# Mutating a minibinder against TusB

The surface covered by this binder ran from the edge of a beta strand, across a patch of hydrophobic side chains, to a helical region dotted with charges. It belonged to TusB, a sulfurtransferase complex subunit from Paraglaciecola.

Target sequence: MILHKLSASPFTSTSLIDCLKRAVTTDKILLTQDAIYTCQLKNAEDLLAPFAPIYCINDDLIARGIKLNQQLYQAVDYAHFVELSLTCKQVISW

Starting binder: MKILTKKEAFIEILADFMRSVKRILKEFGKGSPETKKIIKSMKKSMKAAVKKFEEMIEEEEEEEEQ

The two are predicted to dock like this:
Amino acid sequence: MILHKLSASPFTSTSLIDCLKRAVTTDKILLTQDAIYTCQLKNAEDLLAPFAPIYCINDDLIARGIKLNQQLYQAVDYAHFVELSLTCKQVISW
Amino acid sequence: MKILTKKEAFIEILADFMRSVKRILKEFGKGSPETKKIIKSMKKSMKAAVKKFEEMIEEEEEEEEQ
């Protein structure tokens, strides 16, 4: 079980697609910084549904004025991020 | 793509925290009640994160000695 951390916007980077090519459905996906704009992509839900819940750093949502309207995503804080990093076998940053 | 050690992952969490604080100060304005509330909540979350990371370091030192 791997934690995949994404920080780049899917509108300007291929990192989300690169990550999904490598991830397996038991892996955890964490969206940080500009990567939370993923929730604004049309059709991203179909690609991400097998990996649900998709974690989003709450403070990054607040800083960008984004409200999560989809059950696919779960807001988490920094303590939860550390917990995920400790319970996963490996952390990969994209 | 970068594979991170647990220490490196924590360093990235700290960096993300600092970036988010900077952006909140810019977007919500310094000194506003809303900004103060948000920053206080972020500090509490980061304190909990630091504590959990410290516990992990202590556990690894014990395991390496066995």

The binder had 66 residues, forming an opening loop and two helices. The loop paired its backbone with the target's Val91 and Ser93, while the helices lay across the target's Tyr78, Val82 and Leu86 and reached over to its Ile62 and Ala63.

Every structure and change in binding described here was computed, and none was measured. A script chose the mutations, building each variant on the parent, the best design up to that point.

## Methionine 56 to tyrosine

Changing methionine 56 to tyrosine strengthened predicted binding. Both side chains, in the second helix, rested against the target's Leu86, but a broad aromatic ring may have covered that leucine better. The binder's Phe53 also reached Leu86, while its Ile13 lost touch with the target's Tyr78. This variant became the parent.

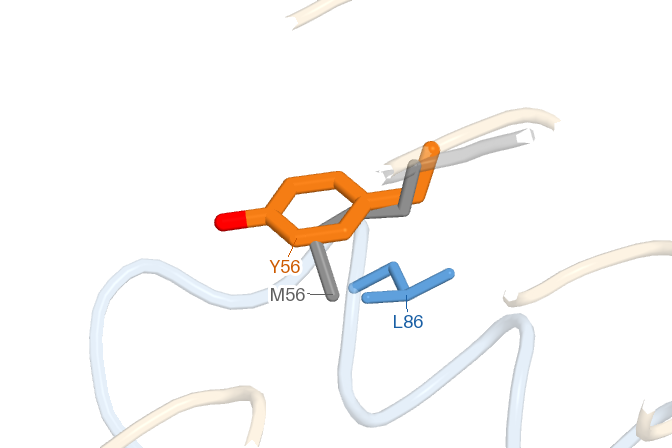
Methionine 56 (old side chain, gray) to tyrosine (new side chain, orange), beside the target's Leu86 (blue). Here and below, any dashes link polar atoms that lie close in one sampled model; the description keeps to bonds found in a majority of the models.

## Alanine 48 to lysine

Mutating alanine 48 to lysine left predicted affinity about the same. In the second helix, alanine had only grazed the target's Ala79, whereas lysine leaned on it and formed a salt bridge with the target's Asp77. However, the binder's Lys52 lost its bridge to the target's Glu83, so gain and loss may have cancelled. The parent stayed.

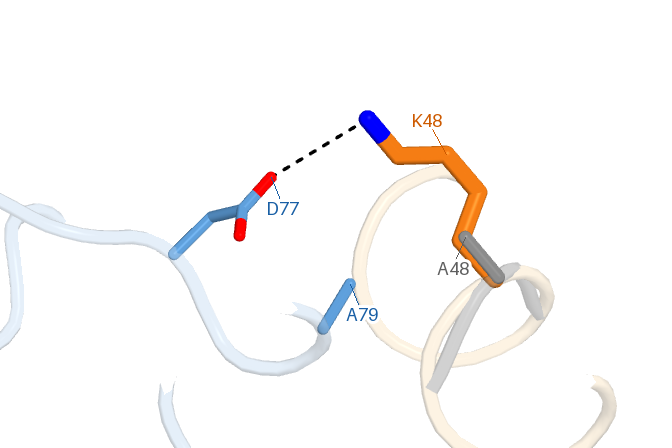
Alanine 48 to lysine, with the target's Asp77 and Ala79.

## Serine 45 to alanine

Replacing serine 45 with alanine gave a better predicted binder. This second-helix residue kept its contact with the target's Asp77 but gave up a hydrogen bond to the backbone of the target's Tyr78. Meanwhile, the binder's Ile13 regained contact with Tyr78, and its Asp16 gained a backbone hydrogen bond with that residue. A small, helix-favoring side chain may have let both helices settle around the tyrosine. The mutation was carried forward.

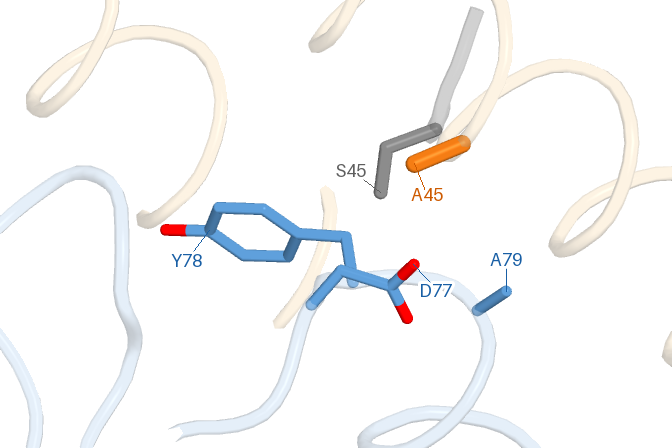
Serine 45 to alanine, near the target's Asp77, Tyr78 and Ala79.

## Methionine 1 to glycine

Methionine 1 to glycine made no real difference by the score. At the tip of the loop, methionine had lain against the target's Arg22, Ile92 and Trp94, which glycine merely brushed. Chain ends are often mobile, so those contacts may have been worth little. The parent was retained.

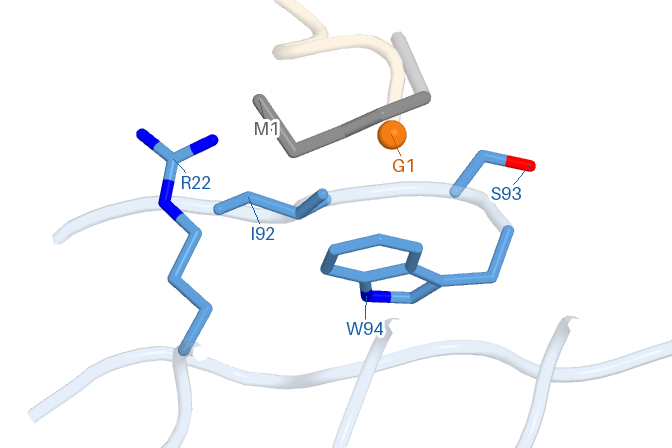
Methionine 1 to glycine, with the target's Arg22, Ile92, Ser93 and Trp94.

## Methionine 1 to glycine, lysine 7 to serine, alanine 49 to glycine and isoleucine 57 to methionine

Together, methionine 1 to glycine, lysine 7 to serine, alanine 49 to glycine and isoleucine 57 to methionine increased predicted affinity. Gly1 again made only glancing contact, and Gly49, in the second helix, loosened alanine's hold on the target's Val82. Positions 7 and 57 had no consistent target contact before or after.

The contacts did not explain the gain. Gly1 alone had been neutral, but none of the others was isolated, so the credit went to the set. All four entered the new parent.

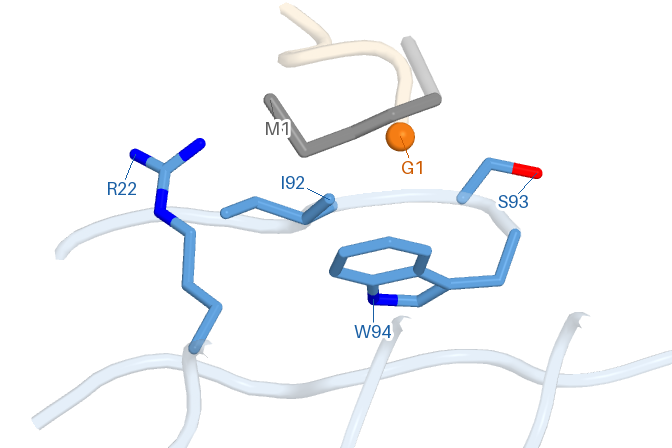
Methionine 1 to glycine within the combined variant, beside the target's Arg22, Ile92, Ser93 and Trp94.

## Tyrosine 56 to glutamate

With tyrosine 56 changed to glutamate, predicted binding was far weaker. Tyrosine had covered the target's Leu86, but glutamate hardly reached it. Further along the helix, the binder's Met42 and Ala45 lost contact with the target's Asp59 and Asp77, respectively. A charged group was probably a poor partner for a leucine that both methionine and tyrosine had suited. Tyr56 stayed.

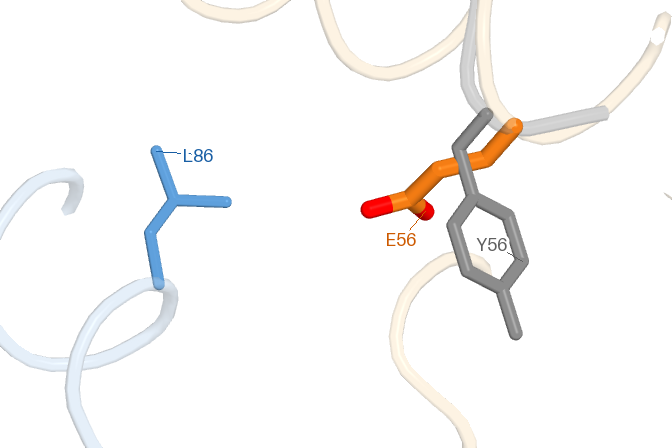
Tyrosine 56 to glutamate near the target's Leu86, with the old binder laid onto the new pose.

## Glutamate 12 to arginine, aspartate 16 to proline, phenylalanine 17 to leucine and lysine 52 to leucine

The variant combining glutamate 12 to arginine, aspartate 16 to proline, phenylalanine 17 to leucine and lysine 52 to leucine was far inferior by the score. It could not be placed reliably on the target, so its contacts were unknown.

In the parent, Glu12 and Asp16 had formed salt bridges with the target's Lys5, Phe17 had rested on the target's Tyr78, and Lys52 had paired with the target's Glu83. Arginine could repel Lys5 and proline could disrupt the first helix, but this variant could not apportion the blame. It was discarded.

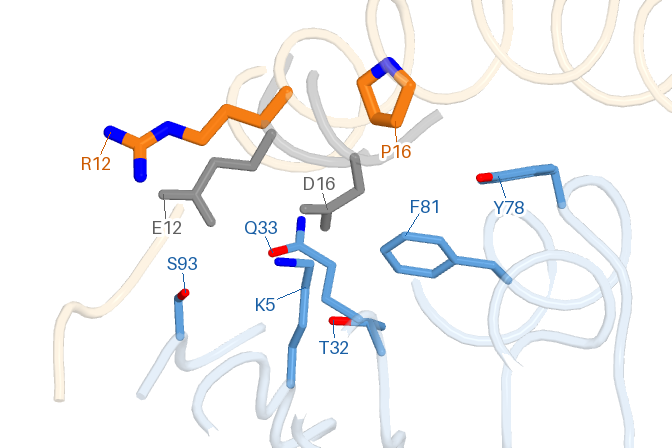
Aspartate 16 to proline and glutamate 12 to arginine, with the target's Lys5, Thr32, Gln33, Tyr78, Phe81 and Ser93.

## Arginine 23 to alanine

Arginine 23 to alanine left predicted binding essentially unchanged. From the first helix, arginine had bridged to the target's Asp34 and lain against its Ala63 and Arg64, while alanine only skimmed Ala63. Relief from the neighboring positive charge of Arg64 may have offset the lost salt bridge. The parent kept Arg23.

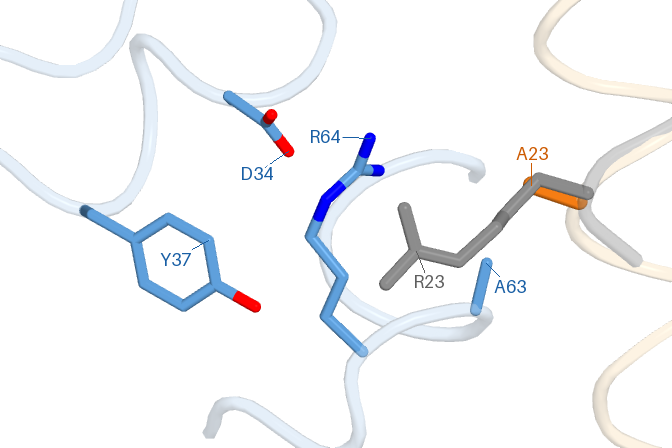
Arginine 23 to alanine, with the target's Asp34, Tyr37, Ala63 and Arg64.

## Isoleucine 24 to valine

Predicted affinity held about level when isoleucine 24 became valine. In the first helix, isoleucine had nestled against the target's Ile62 and Ala63, while the shorter valine made only faint contact with the target's Asp59 and Ala63. This end of the interface apparently tolerated looser packing. The mutation was not kept.

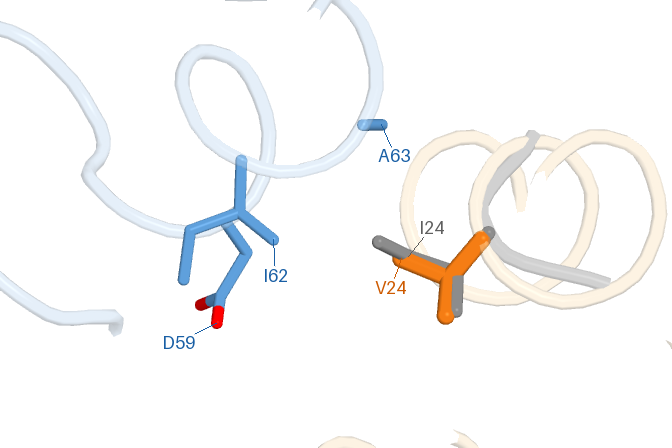
Isoleucine 24 to valine, with the target's Asp59, Ile62 and Ala63.

## Isoleucine 3 to histidine, lysine 6 to aspartate, isoleucine 13 to leucine and arginine 23 to tryptophan

Combining isoleucine 3 to histidine, lysine 6 to aspartate, isoleucine 13 to leucine and arginine 23 to tryptophan was predicted to diminish binding greatly. His3 and Leu13 kept their predecessors' partners. Trp23 traded the salt bridge with the target's Asp34 for a hydrogen bond to the backbone of its Ala63.

Lys6, early in the first helix, had hydrogen-bonded to the target backbone at Ser85, Leu86 and Cys88, but Asp6 made no lasting contact. That loss was a plausible cause, though not an isolated one. The binder's Asp16 and Phe17 also lost backbone hydrogen bonds with the target's Tyr78. The parent stood.

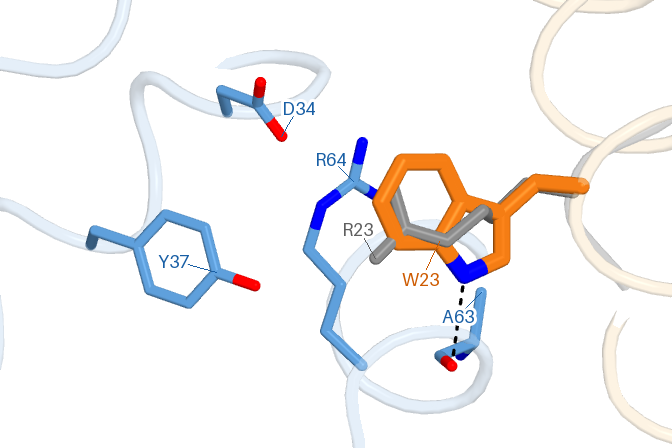
Arginine 23 to tryptophan, with the target's Asp34, Tyr37, Ala63 and Arg64.

## Lysine 52 to leucine

On its own, lysine 52 to leucine made a much poorer predicted binder. Leucine packed against the target's Val82, Glu83 and Leu86 but could not form lysine's salt bridge with Glu83. That bridge had also vanished in the neutral Lys48 variant, so its loss may not have been the whole story. Distant contacts shifted too, including a lost backbone hydrogen bond between the binder's Phe17 and the target's Tyr78, suggesting that the binder sat differently. Lys52 remained.

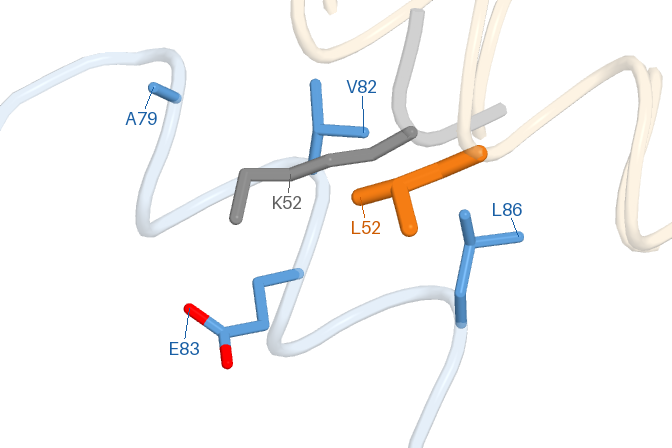
Lysine 52 to leucine, with the target's Ala79, Val82, Glu83 and Leu86.

## Glutamate 59 to lysine

Glutamate 59 to lysine scored on a par with the parent. Neither side chain, late in the second helix, engaged the target consistently, which probably explained why reversing the charge mattered so little. The parent was unchanged.

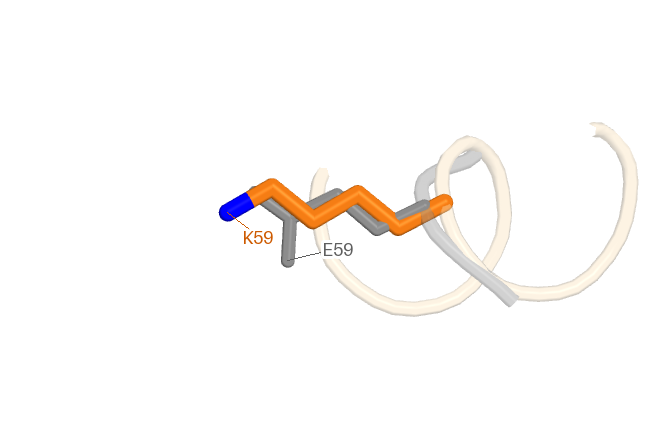
Glutamate 59 to lysine, with no target residue near enough to be drawn.

## Glutamate 27 to alanine

Changing glutamate 27 to alanine had no clear effect on predicted binding. Both residues, in the first helix, only brushed the target's Ala63, so the carboxylate seemed to contribute little. The variant was set aside.

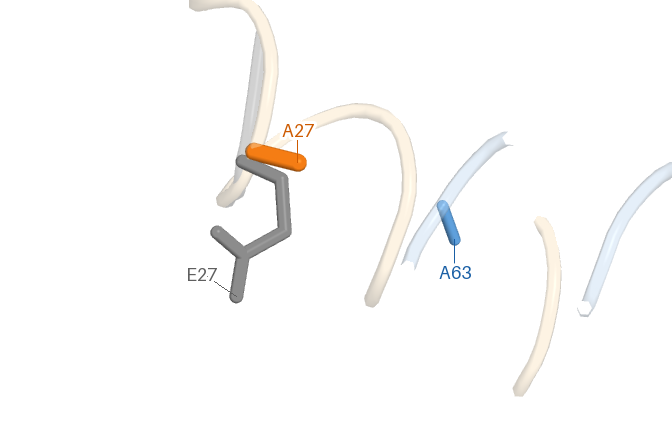
Glutamate 27 to alanine, beside the target's Ala63.

## Alanine 45 to methionine

Predicted affinity decreased sharply with alanine 45 to methionine. Alanine had sat against the target's Asp77, whereas methionine reached onto its Tyr78 and Val82. The binder's Ile13 and Asp16 lost the very contacts with Tyr78 that they had gained when alanine replaced serine. The long side chain probably crowded the first helix away from that tyrosine. Ala45 was retained.

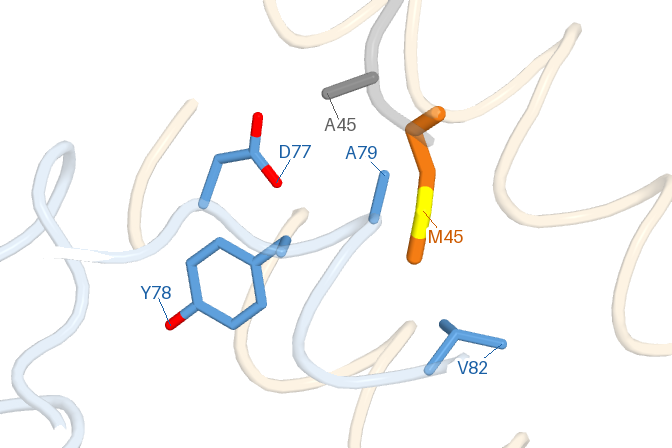
Alanine 45 to methionine, with the target's Asp77, Tyr78, Ala79 and Val82.

## Lysine 6 to valine

Lysine 6 to valine weakened predicted binding. Valine still touched the target's Leu86 but could not hydrogen-bond to the target backbone at Ser85, Leu86 and Cys88. Carbonyl groups at the end of a helix make good partners for a positive side chain, which neither valine nor the earlier aspartate supplied. The parent kept Lys6.

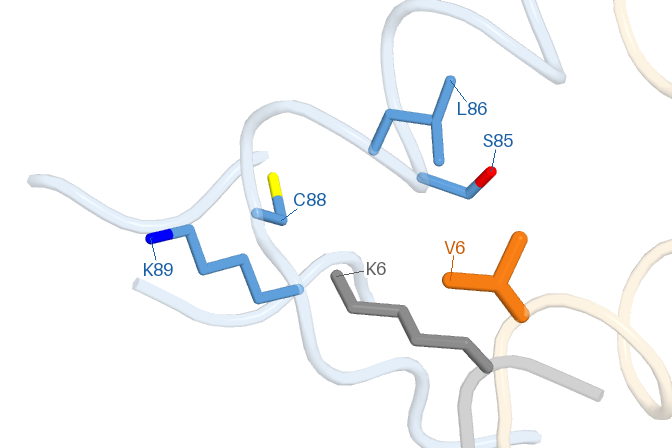
Lysine 6 to valine, with the target's Ser85, Leu86, Cys88 and Lys89.

## Serine 20 to tryptophan

Serine 20 to tryptophan was predicted to diminish binding substantially. In the middle of the first helix, serine had hydrogen-bonded to the target's Gln33, Asp60 and Tyr78. Tryptophan kept a bond to Asp60 and spread over the target's Asp59 and Ala63, but lost the bonds to Gln33 and Tyr78. The binder's Ile13 also came away from Tyr78. The ring was probably too bulky for this polar niche, and Ser20 stayed.

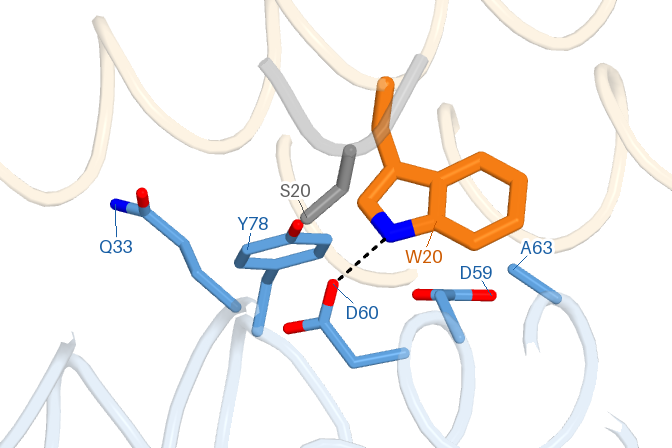
Serine 20 to tryptophan, with the target's Gln33, Asp59, Asp60, Ala63 and Tyr78.

## The resulting design

The best design overall carried Tyr56 and Ala45, plus the jointly introduced Gly1, Ser7, Gly49 and Met57. Its predicted binding was far stronger than the starting binder's, and its interface was modelled with confidence.

Final sequence: GKILTKSEAFIEILADFMRSVKRILKEFGKGSPETKKIIKSMKKAMKAGVKKFEEYMEEEEEEEEQ

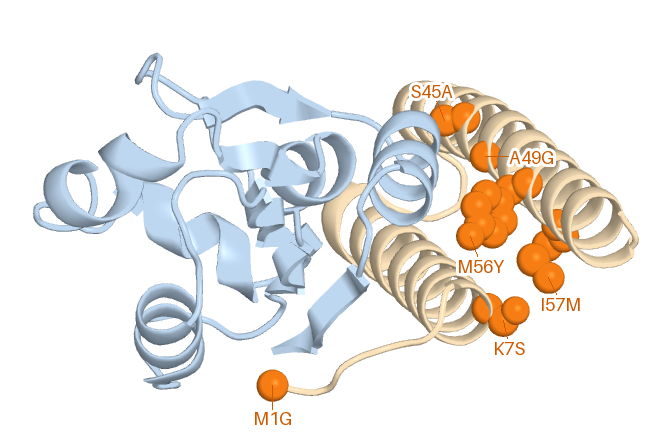
The whole final complex, with the target in pale blue, the binder in pale orange and side chains differing from the start as orange spheres.

## What this target wanted from a binder

The predictions favored close packing around the target's Tyr78, with hydrophobic residues at binder positions 13, 17 and 46, a small polar serine at 20 and an alanine at 45. Near the target's Leu86, they favored tyrosine at binder position 56, along with lysines at 6 and 52 for the target's backbone and Glu83, respectively.

The best model also paired binder residues 2 and 4 with the target's strand and set acidic residues 12 and 16 against its Lys5, although these features were never changed singly. Binder positions 1, 23, 24, 27, 48 and 59 tolerated the single mutations tried.

The predictions argued against bulk at binder positions 20 and 45, a negative charge at 56, and swapping Lys6 or Lys52 for a hydrophobic residue. New contacts were no guarantee of stronger predicted binding, especially when the fit around the target's Tyr78 suffered.